# Side-chain changes in a minibinder against a Nocardia STAS domain-containing protein

The target was a STAS domain-containing protein from Nocardia.

Target sequence: MNPHTGFSSVPSISAPSTTSSPARSPEDQLTFRIRRRGDIIVMSARGEADAFTLSLWRQKVREAADAAAAACGALIIDATRLDFLSLRTLAALAEDADTYLRDGIEICLVTMDLRIARLACCDTRTARLPIRSTVVAALTTLQLHKRIIPVTGPATLVPGIVDRPEGVENPVRRTRPLSGTVKSTLTCA

Starting binder: MSKIEKVRKKVNELVDEFPHLEIYQEDILWSFEFWKDTMARMPSEEVDRFFLGYLKSYKEKLKRKAQ

A model of the two together, with the target as the first chain:
């Protein structure tokens, strides 16, 4: 194994991005920050989520979902700072989110792009992905789902949910966990 | 002309005008094919506005890269 791996790495300095006008790698065009808000993992993305960066996007969602699995099983993807979100990236996220949900990990997307939200909620392949316009609304949604959805199936119950408005992380009240119309609000239309 | 053929034509025209978008052409067409049935159920004017806005976002993406 050469020094490194790749002799050429020396010339390119191992950094794929040389300075001048680098042929941008995906990591130059799409970056992420992960943090916790209570028990929920929040991953914020900046830059361009498109076909060029799609593999990186899926990798980072997997990493964040693994972190959420080690915590509370809830992940928020905050896309409000993206400069671009392609429809293919949205479709991939919805597909991956369905897979993670079978493993007990729930993902909510945060975007202020109402066109994305409307399209996603009108297609049965993407409508199961919760989409909210703010991180606070996503936190509320996921915290209510954690109280209502037991591991074995969609919850239908819940006395405890209306219980205590614990402040930031559990502002439970207004959403009725009553019947399965959680949707309560936005029902896609 | 079907909606898909209209979309293909507009995407081809966009790439002819902005060749740097060629790397996204297949992805744009894939995306329209993916959502075509849902878009067929939506009001036509809304679909047209959505698609034109989506293509415009690719033009804006090129402008950011040229800066």
């Amino acid at each position: 194994m050469n020094p490194h791996t790749g002799f050429s790495s020396v010339p390119s300095i191992s950094a794929p991005s040389t300075t001048s006008s680098p042929a941008r790698s995906p990591e130059d065009q799409l970056t992420f920050r992960i943090r916790r808000r209570g028990d929920i993992i929040v991953m914020s993305a900046r830059g361009e989520a498109d076909a060029f960066t799609l593999s990186l996007w899926r990798q980072k969602v997997r990493e964040a979902a693994d972190a959420a699995a080690a915590a509370c099983g809830a992940l928020i993807i905050d896309a409000t700072r993206l400069d671009f979100l392609s429809l293919r990236t949205l479709a991939a996220l919805a597909e991956d989110a369905d897979t993670y949900l079978r493993d007990g990990i729930e993902i909510c997307l945060v975007t202020m792009d109402l066109r994305i939200a409307r399209l996603a909620c009108c297609d049965t392949r993407t409508a199961r992905l919760p989409i909210r316009s703010t991180v606070v609304a996503a936190l509320t949604t996921l915290q209510l789902h954690k109280r209502i959805i037991p591991v074995t199936g969609p919850a239908t119950l819940v006395p405890g949910i209306v219980d205590r408005p614990e402040g930031v992380e559990n502002p439970v009240r207004r959403t009725r966990p009553l019947s399965g119309t959680v949707k309560s609000t936005l029902t896609c239309a | 002309m079907s909606k898909i053929e209209k979309v293909r034509k507009k995407v081809n025209e966009l790439v002819d005008e902005f060749p740097h978008l060629e790397i996204y052409q297949e992805d744009i067409l894939w995306s329209f094919e993916f959502w075509k049935d849902t878009m067929a159920r939506m009001p036509s004017e809304e679909v047209d506005r959505f698609f034109l806005g989506y293509l415009k976002s690719y033009k804006e993406k090129l402008k950011r890269k040229a800066q």

All structures and binding effects described here were predicted by computation, not measured in a laboratory.

## Trial 1: Tyr24 to Met

Tyr24, in the binder's second helix, only grazed the target's Asp50. With Met in its place, computed binding went up, and this design became the reference, the running best against which later changes were compared.

Met24 packed against Asp50, and its neighbour Ile23 settled onto the target's Ala51 and Phe52, although the salt bridge from binder Asp27 to target Arg88 was lost. A slender, flexible side chain probably fitted this spot more easily than a rigid ring.

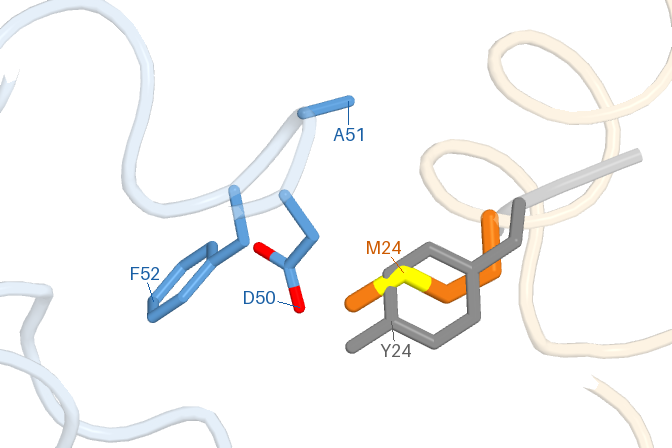
Tyr24 to Met beside target Asp50, Ala51 and Phe52, with the old side chain in gray, the new one in orange and target residues in blue. Dashes in these pictures mark polar contacts in a single prediction; the text follows the consensus of the predictions, so the two can differ.

## Trial 2: Glu46 to Ser and Phe51 to Ile

Both positions lay in the binder's third helix, where Glu46 formed a salt bridge with target Arg118 and Phe51 rested on target Leu87. Together the changes left computed binding about level, so the reference stayed.

Ser46 made no lasting contact, while Ile51 packed on target Leu119. The salt bridge appeared dispensable in this pairing, and a different hydrophobic residue seemed acceptable at 51, though opposing effects could have cancelled.

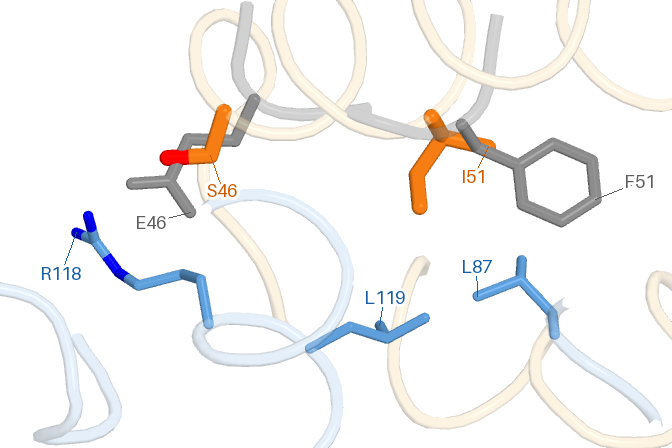
Phe51 to Ile and Glu46 to Ser, with target Leu87, Arg118 and Leu119.

## Trial 3: Asp27 to Thr and Arg41 to Lys

In the binder's second helix, Asp27 lay against target Ala51 and Arg88, and Arg41 brushed target Cys122. The double change was predicted to bind worse and was dropped.

Thr27 kept both partners, but Lys41 had no steady one, and binder Ile23 came off target Phe52. Removing a negative charge beside Arg88 may have mattered, although neither change was tested alone.

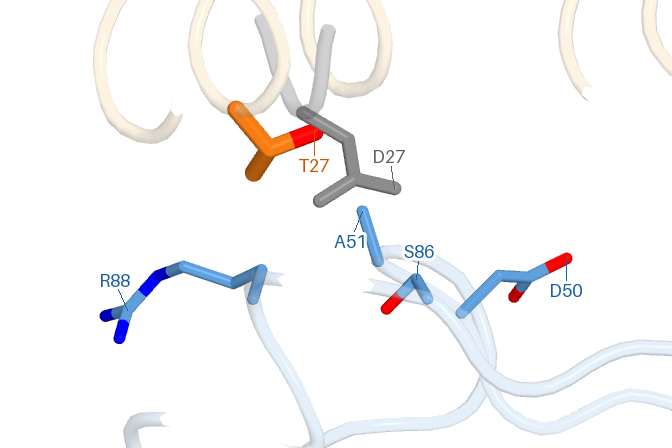
Asp27 to Thr, with target Asp50, Ala51, Ser86 and Arg88.

## Trial 4: Ser57 to Ala

Ser57, in the binder's third helix, was hydrogen-bonded to target Arg115. Replacing it with Ala made little predicted difference, and the reference was retained.

Ala57 lacked the hydroxyl needed for that bond and only skimmed target Phe84. The bond was probably worth little, as is common when water can satisfy the same polar groups.

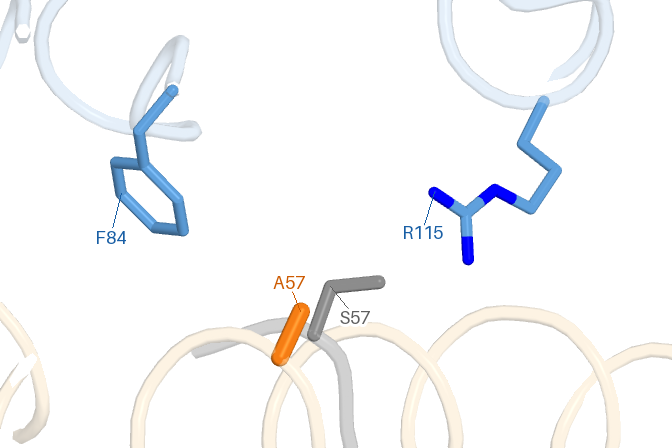
Ser57 to Ala, with target Phe84 and Arg115.

## Trial 5: Phe51 to Asp

This change put a small acid in place of the binder ring that packed on target Leu87. The result was a predicted loss, and Phe51 stayed.

Asp51 found no stable partner. Nearby, binder Trp35 lost target Leu87 and Leu90, and binder Phe34 lost target Ala91, despite some new packing elsewhere. Since Ile had been tolerated in trial 2, position 51 probably needed hydrophobic bulk to support this cluster.

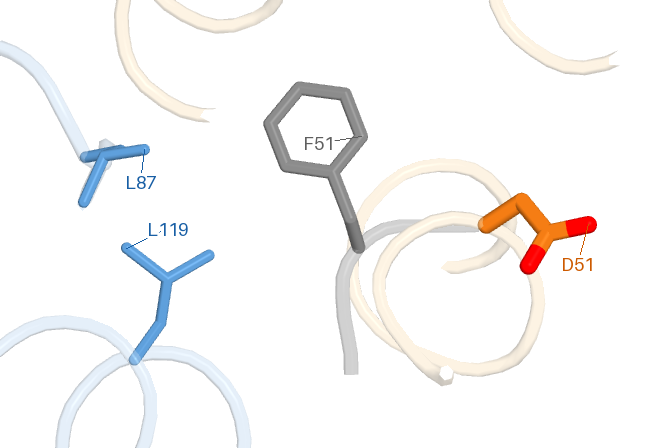
Phe51 to Asp, with target Leu87 and Leu119.

## Trial 6: Met24 to Ile and Arg49 to Thr

Binder Met24 packed on target Asp50, while Arg49, in the third helix, lightly touched target Leu114 and Arg115. Computed binding went down, and the pair was discarded.

Ile24 no longer held Asp50, and Thr49 remained marginal. The binder also lost a backbone hydrogen bond from Gly53 to target Arg115 and a salt bridge from Arg64 to target Glu48. Branched Ile may have lacked the reach and flexibility of Met, but the change at 49 could also have contributed.

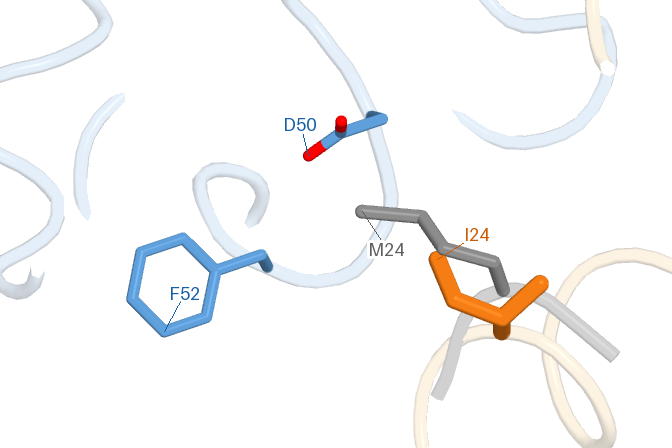
Met24 to Ile, with target Asp50 and Phe52.

## Trial 7: Pro43 to Ser and Phe50 to Tyr

Pro43 sat in the loop before the binder's third helix, with no lasting target contact. Phe50, within that helix, packed on target Leu114, Arg115 and Arg118. The new design was predicted to bind better and became the reference.

Tyr50 kept both arginines and exchanged Leu114 for Leu119, while Ser43 still made no steady contact. A more polar side chain may have suited the charged surroundings of position 50. Replacing proline could also have relaxed the loop, so the credit could not be assigned to either change.

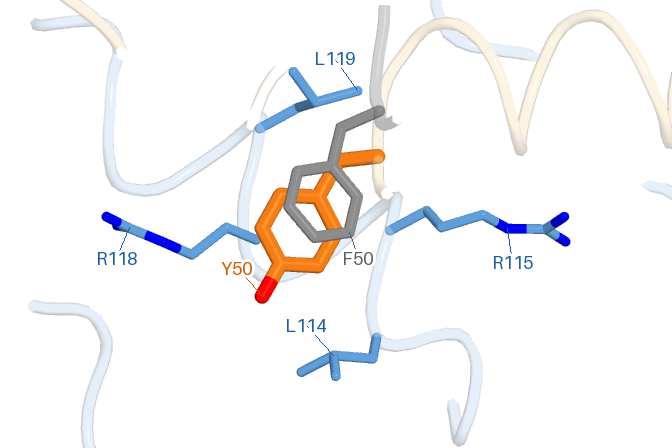
Phe50 to Tyr, with target Leu114, Arg115, Arg118 and Leu119.

## Trial 8: Tyr50 to Asp

Binder Tyr50, lying against target Arg115, Arg118 and Leu119, was exchanged for a much smaller, charged residue. Computed binding held roughly steady, and Tyr50 was kept.

Asp50 of the binder touched the same residues and formed a salt bridge with Arg118. However, binder Glu46 lost its own bridge to Arg118, and binder Arg49 came close to that like charge. These effects may have balanced, and an aromatic ring was apparently not essential here.

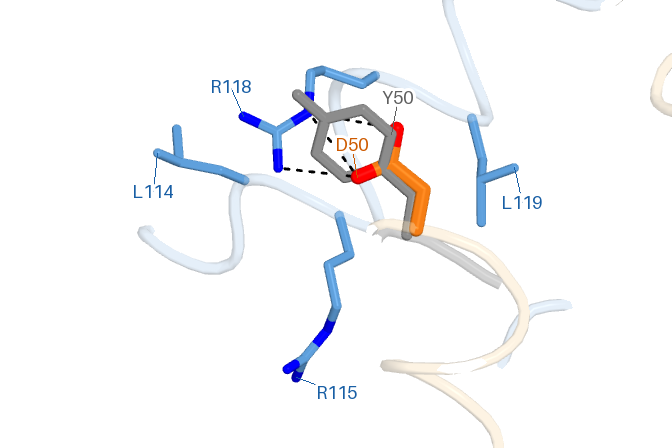
Tyr50 to Asp, with target Leu114, Arg115, Arg118 and Leu119.

## Trial 9: Tyr54 to Ser

Tyr54, in the binder's third helix, packed on target Phe84, Ser86 and Leu87 and hydrogen-bonded to the Leu87 backbone. Shortening it to Ser was expected to hurt, and the change was not carried forward.

Ser54 retained only packing on Leu87, and binder Trp35 lost its contact with that leucine. New polar contacts elsewhere did not make up the difference. Tyrosine probably served both to cover this surface and to hold a hydroxyl far enough out to reach the backbone.

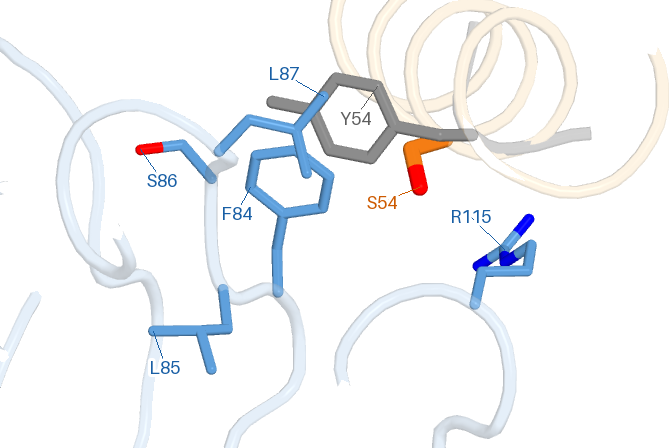
Tyr54 to Ser, with target Phe84, Leu85, Ser86, Leu87 and Arg115.

## Trial 10: Lys61 to Leu

Further along the same binder helix, Lys61 formed salt bridges with target Glu48 and Asp50 and packed on Asp50 and Phe84. Leu was predicted to bind about as well, leaving the reference in place.

Leu61 packed against all three target residues, while binder Lys65 picked up a salt bridge to Glu48. Hydrophobic contact and a neighbouring charge may together have replaced what Lys61 supplied.

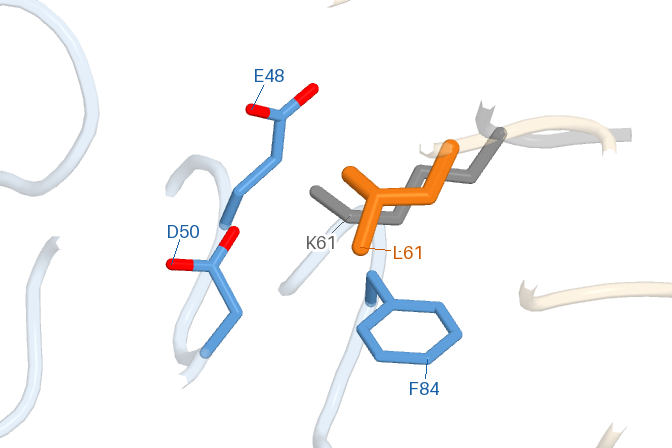
Lys61 to Leu, with target Glu48, Asp50 and Phe84.

## Trial 11: Trp35 to Tyr and Ser57 to Ala

Trp35, in the binder's second helix, covered target Leu87, Leu90, Ala91, Leu119 and Thr126 and hydrogen-bonded to the Leu119 backbone. Binder Ser57 by then only grazed target Phe84 and Arg115. The pair brought no clear predicted gain or loss and was not adopted.

Tyr35 packed on Leu87, Leu119 and Asp123 and hydrogen-bonded to Thr126, while Ala57 stayed peripheral. Ala57 alone had been neutral in trial 4, suggesting that another aromatic hydrogen-bond donor could stand in for Trp.

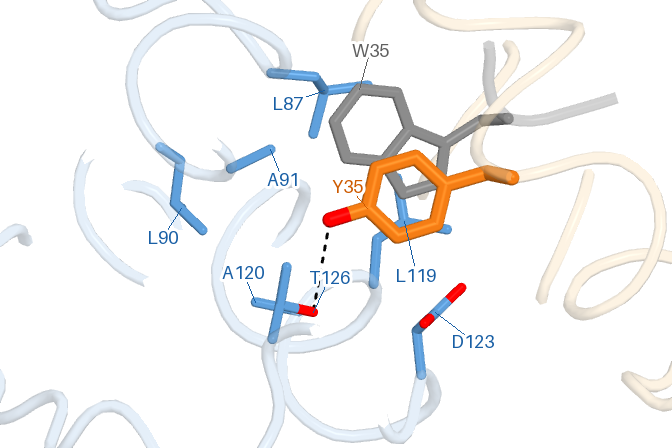
Trp35 to Tyr, with target residues including Leu87, Leu119, Asp123 and Thr126.

## Trial 12: Asp27 to Thr and Trp30 to Thr

About a turn apart in the binder's second helix, Asp27 contacted target Ala51 and Arg88, and Trp30 lay on target Arg88 and Ala91. Computed binding fell sharply, and both changes were set aside.

Thr27 only brushed Arg88, Thr30 had no steady contact, and binder Ile23 and Met24 lost their hold on target Asp50, Ala51 and Phe52. The drop exceeded that of trial 3, which also included Thr27. This suggested that the broad Trp30 ring mattered, although the two trials differed in other ways.

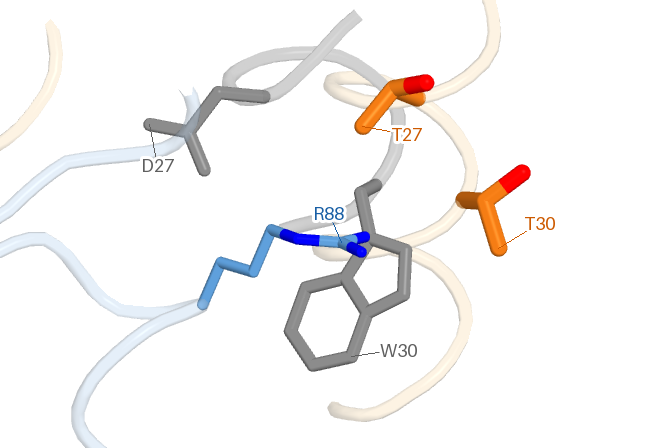
Asp27 to Thr and Trp30 to Thr near target Arg88, with the old binder laid onto the new pose.

## Trial 13: Asp27 to Tyr and Arg49 to Gln

Binder Asp27 sat against target Ala51 and Arg88, whereas binder Arg49 made only faint contact with target Arg115. This combination gave a large predicted loss, so the reference stood.

Tyr27 kept both partners and added target Leu54, and Gln49 remained marginal. Yet binder Ile23 and Met24 again lost their packing on target Asp50, Ala51 and Phe52. The ring may have displaced this end of the helix, though Thr27 variants had also lost contacts there, so size was probably not the whole explanation.

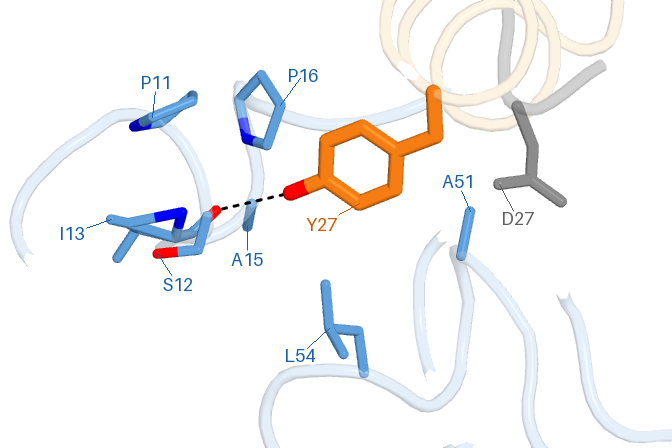
Asp27 to Tyr, with target Ala51, Leu54 and residues between Pro11 and Pro16.

## Trial 14: Glu26 to Thr

Glu26, in the binder's second helix, formed a salt bridge with target Arg88. With Thr there, computed binding was essentially unchanged, and Glu26 was retained.

Thr26 hardly reached Arg88, while binder Asp27 gained a hydrogen bond to the backbone of target Ala51. Either the bridge contributed little or the new bond offset its loss.

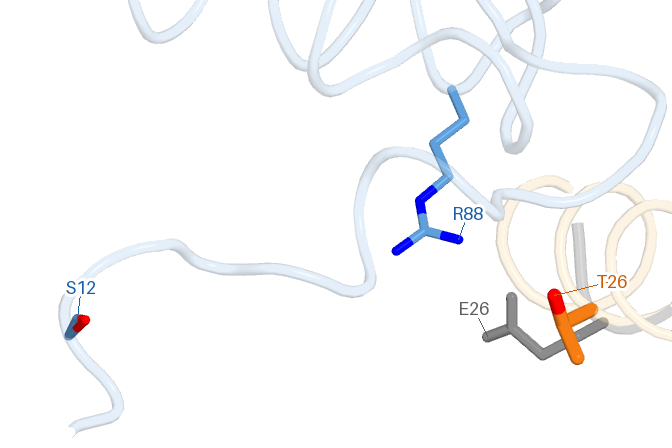
Glu26 to Thr, with target Ser12 and Arg88.

## Trial 15: Phe34 to Glu and Phe51 to Glu

Phe34, in the binder's second helix, packed on target Ala91, Arg125 and Thr126 and made a backbone hydrogen bond with Arg125. Binder Phe51 rested on target Leu87. The design with both glutamates was predicted to bind far worse and was dropped.

The binder shifted on the target. Glu34 kept the backbone bond and gained a salt bridge to Arg125 but lost the ring's packing, and Glu51 made no lasting contact. An acid at 51 had already been unfavorable in trial 5, so the share due to Glu34 was uncertain. One new charge pair apparently could not replace two hydrophobic rings.

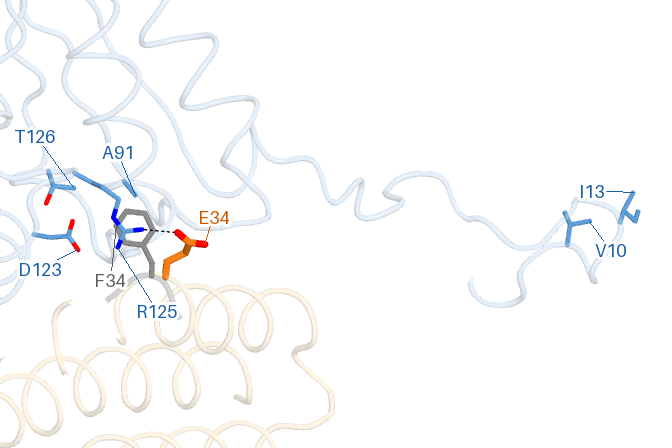
Phe34 to Glu, with target residues including Ala91, Asp123, Arg125 and Thr126.

## Trial 16: Asp27 to Tyr and Trp35 to Met

These changes replaced binder Asp27, on target Ala51 and Arg88, and binder Trp35, spread across target Leu87, Leu90, Ala91, Leu119 and Thr126. Computed binding went down steeply, and neither was kept.

Tyr27 held the same partners as Asp, but Met35 touched only Leu119 and could not make the backbone hydrogen bond. Reduced coverage was a plausible cause. However, Tyr27 had also accompanied a large predicted loss in trial 13, so Met35 could not be singled out.

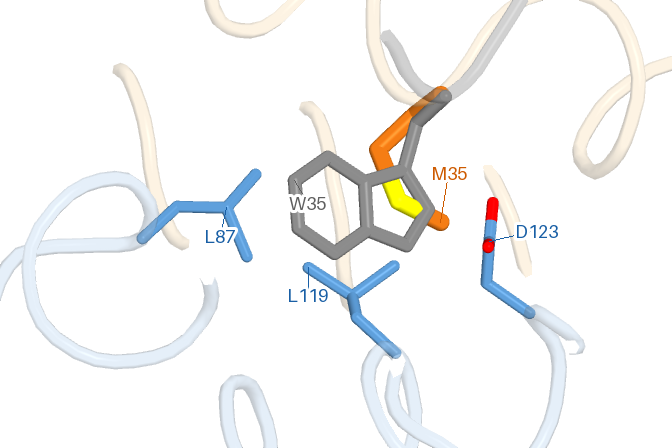
Trp35 to Met beside target Leu87, Leu119 and Asp123, with the old binder laid onto the new pose.

## Trial 17: Glu26 to Gln and Met42 to Gln

Binder Glu26 paired with target Arg88, and Met42, in the loop after the second helix, packed on target Leu119 and Cys122. The predicted effect was negligible, and the reference remained.

Gln26 had no steady contact, and Gln42 only skimmed Leu119 and Cys122. Both original contacts were probably secondary, in agreement with trial 14 for Glu26.

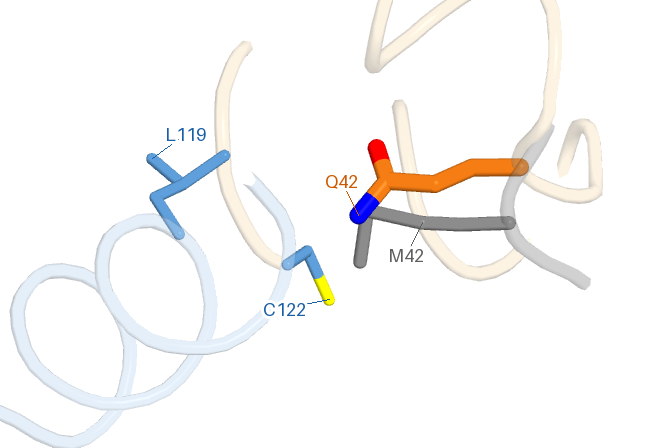
Met42 to Gln, with target Leu119 and Cys122.

## Trial 18: Ser57 to Val

Binder Ser57 made only glancing contact with target Phe84 and Arg115. Val was expected neither to help nor to hurt appreciably, so Ser57 stayed.

Val57 packed on Phe84, but the backbone hydrogen bond between binder Gly53 and target Arg115 disappeared. With Ser, Ala and Val all comparable, this position seemed tolerant of small side chains.

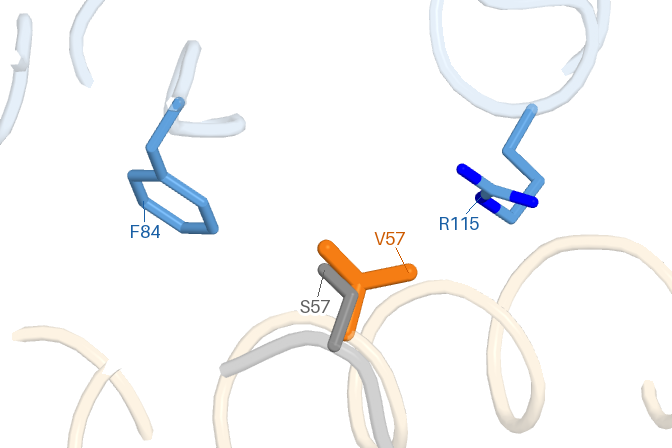
Ser57 to Val, with target Phe84 and Arg115.

## The best design and what the target favors

The best design came from trial 7 and carried Tyr24 to Met, Pro43 to Ser and Phe50 to Tyr. It was predicted to bind far better than the starting binder, with a confidently modelled interface.

Best binder: MSKIEKVRKKVNELVDEFPHLEIMQEDILWSFEFWKDTMARMSSEEVDRYFLGYLKSYKEKLKRKAQ

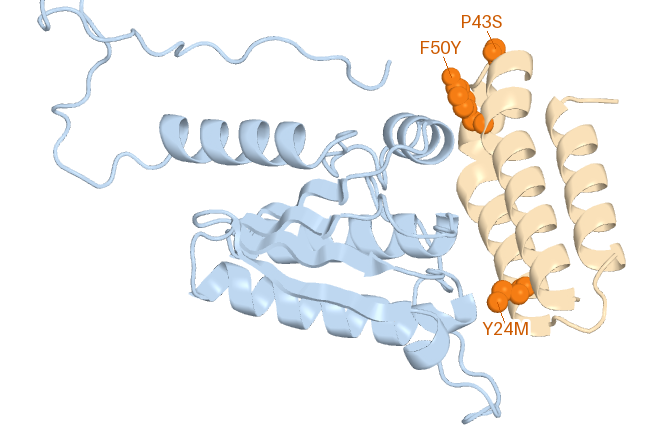
The whole final complex, with the target in pale blue, the binder in pale orange and side chains that differ from the start as orange spheres.

The predictions favored a hydrophobic centre over target Leu87, Leu90, Ala91 and Leu119. On the binder, this meant Tyr54 with its backbone hydrogen bond, a hydrophobic residue such as Phe or Ile at 51, and Trp or Tyr at 35. Trp30 and Phe34 also looked worth keeping, although each was changed only alongside another residue.

Around that centre, the predictions favored flexible Met24 against target Asp50, Asp27 beside target Arg88, and Tyr or Asp at binder position 50, facing target Arg115 and Arg118. The salt bridges from binder positions 26, 46 and 61 appeared replaceable, and position 57 accepted several small residues.

The changes to avoid, by these predictions, were acids at 51 and shrinking the central aromatic side chains. Replacing Asp27 also looked risky, since every design that did so was predicted to bind worse, though always with a second change present.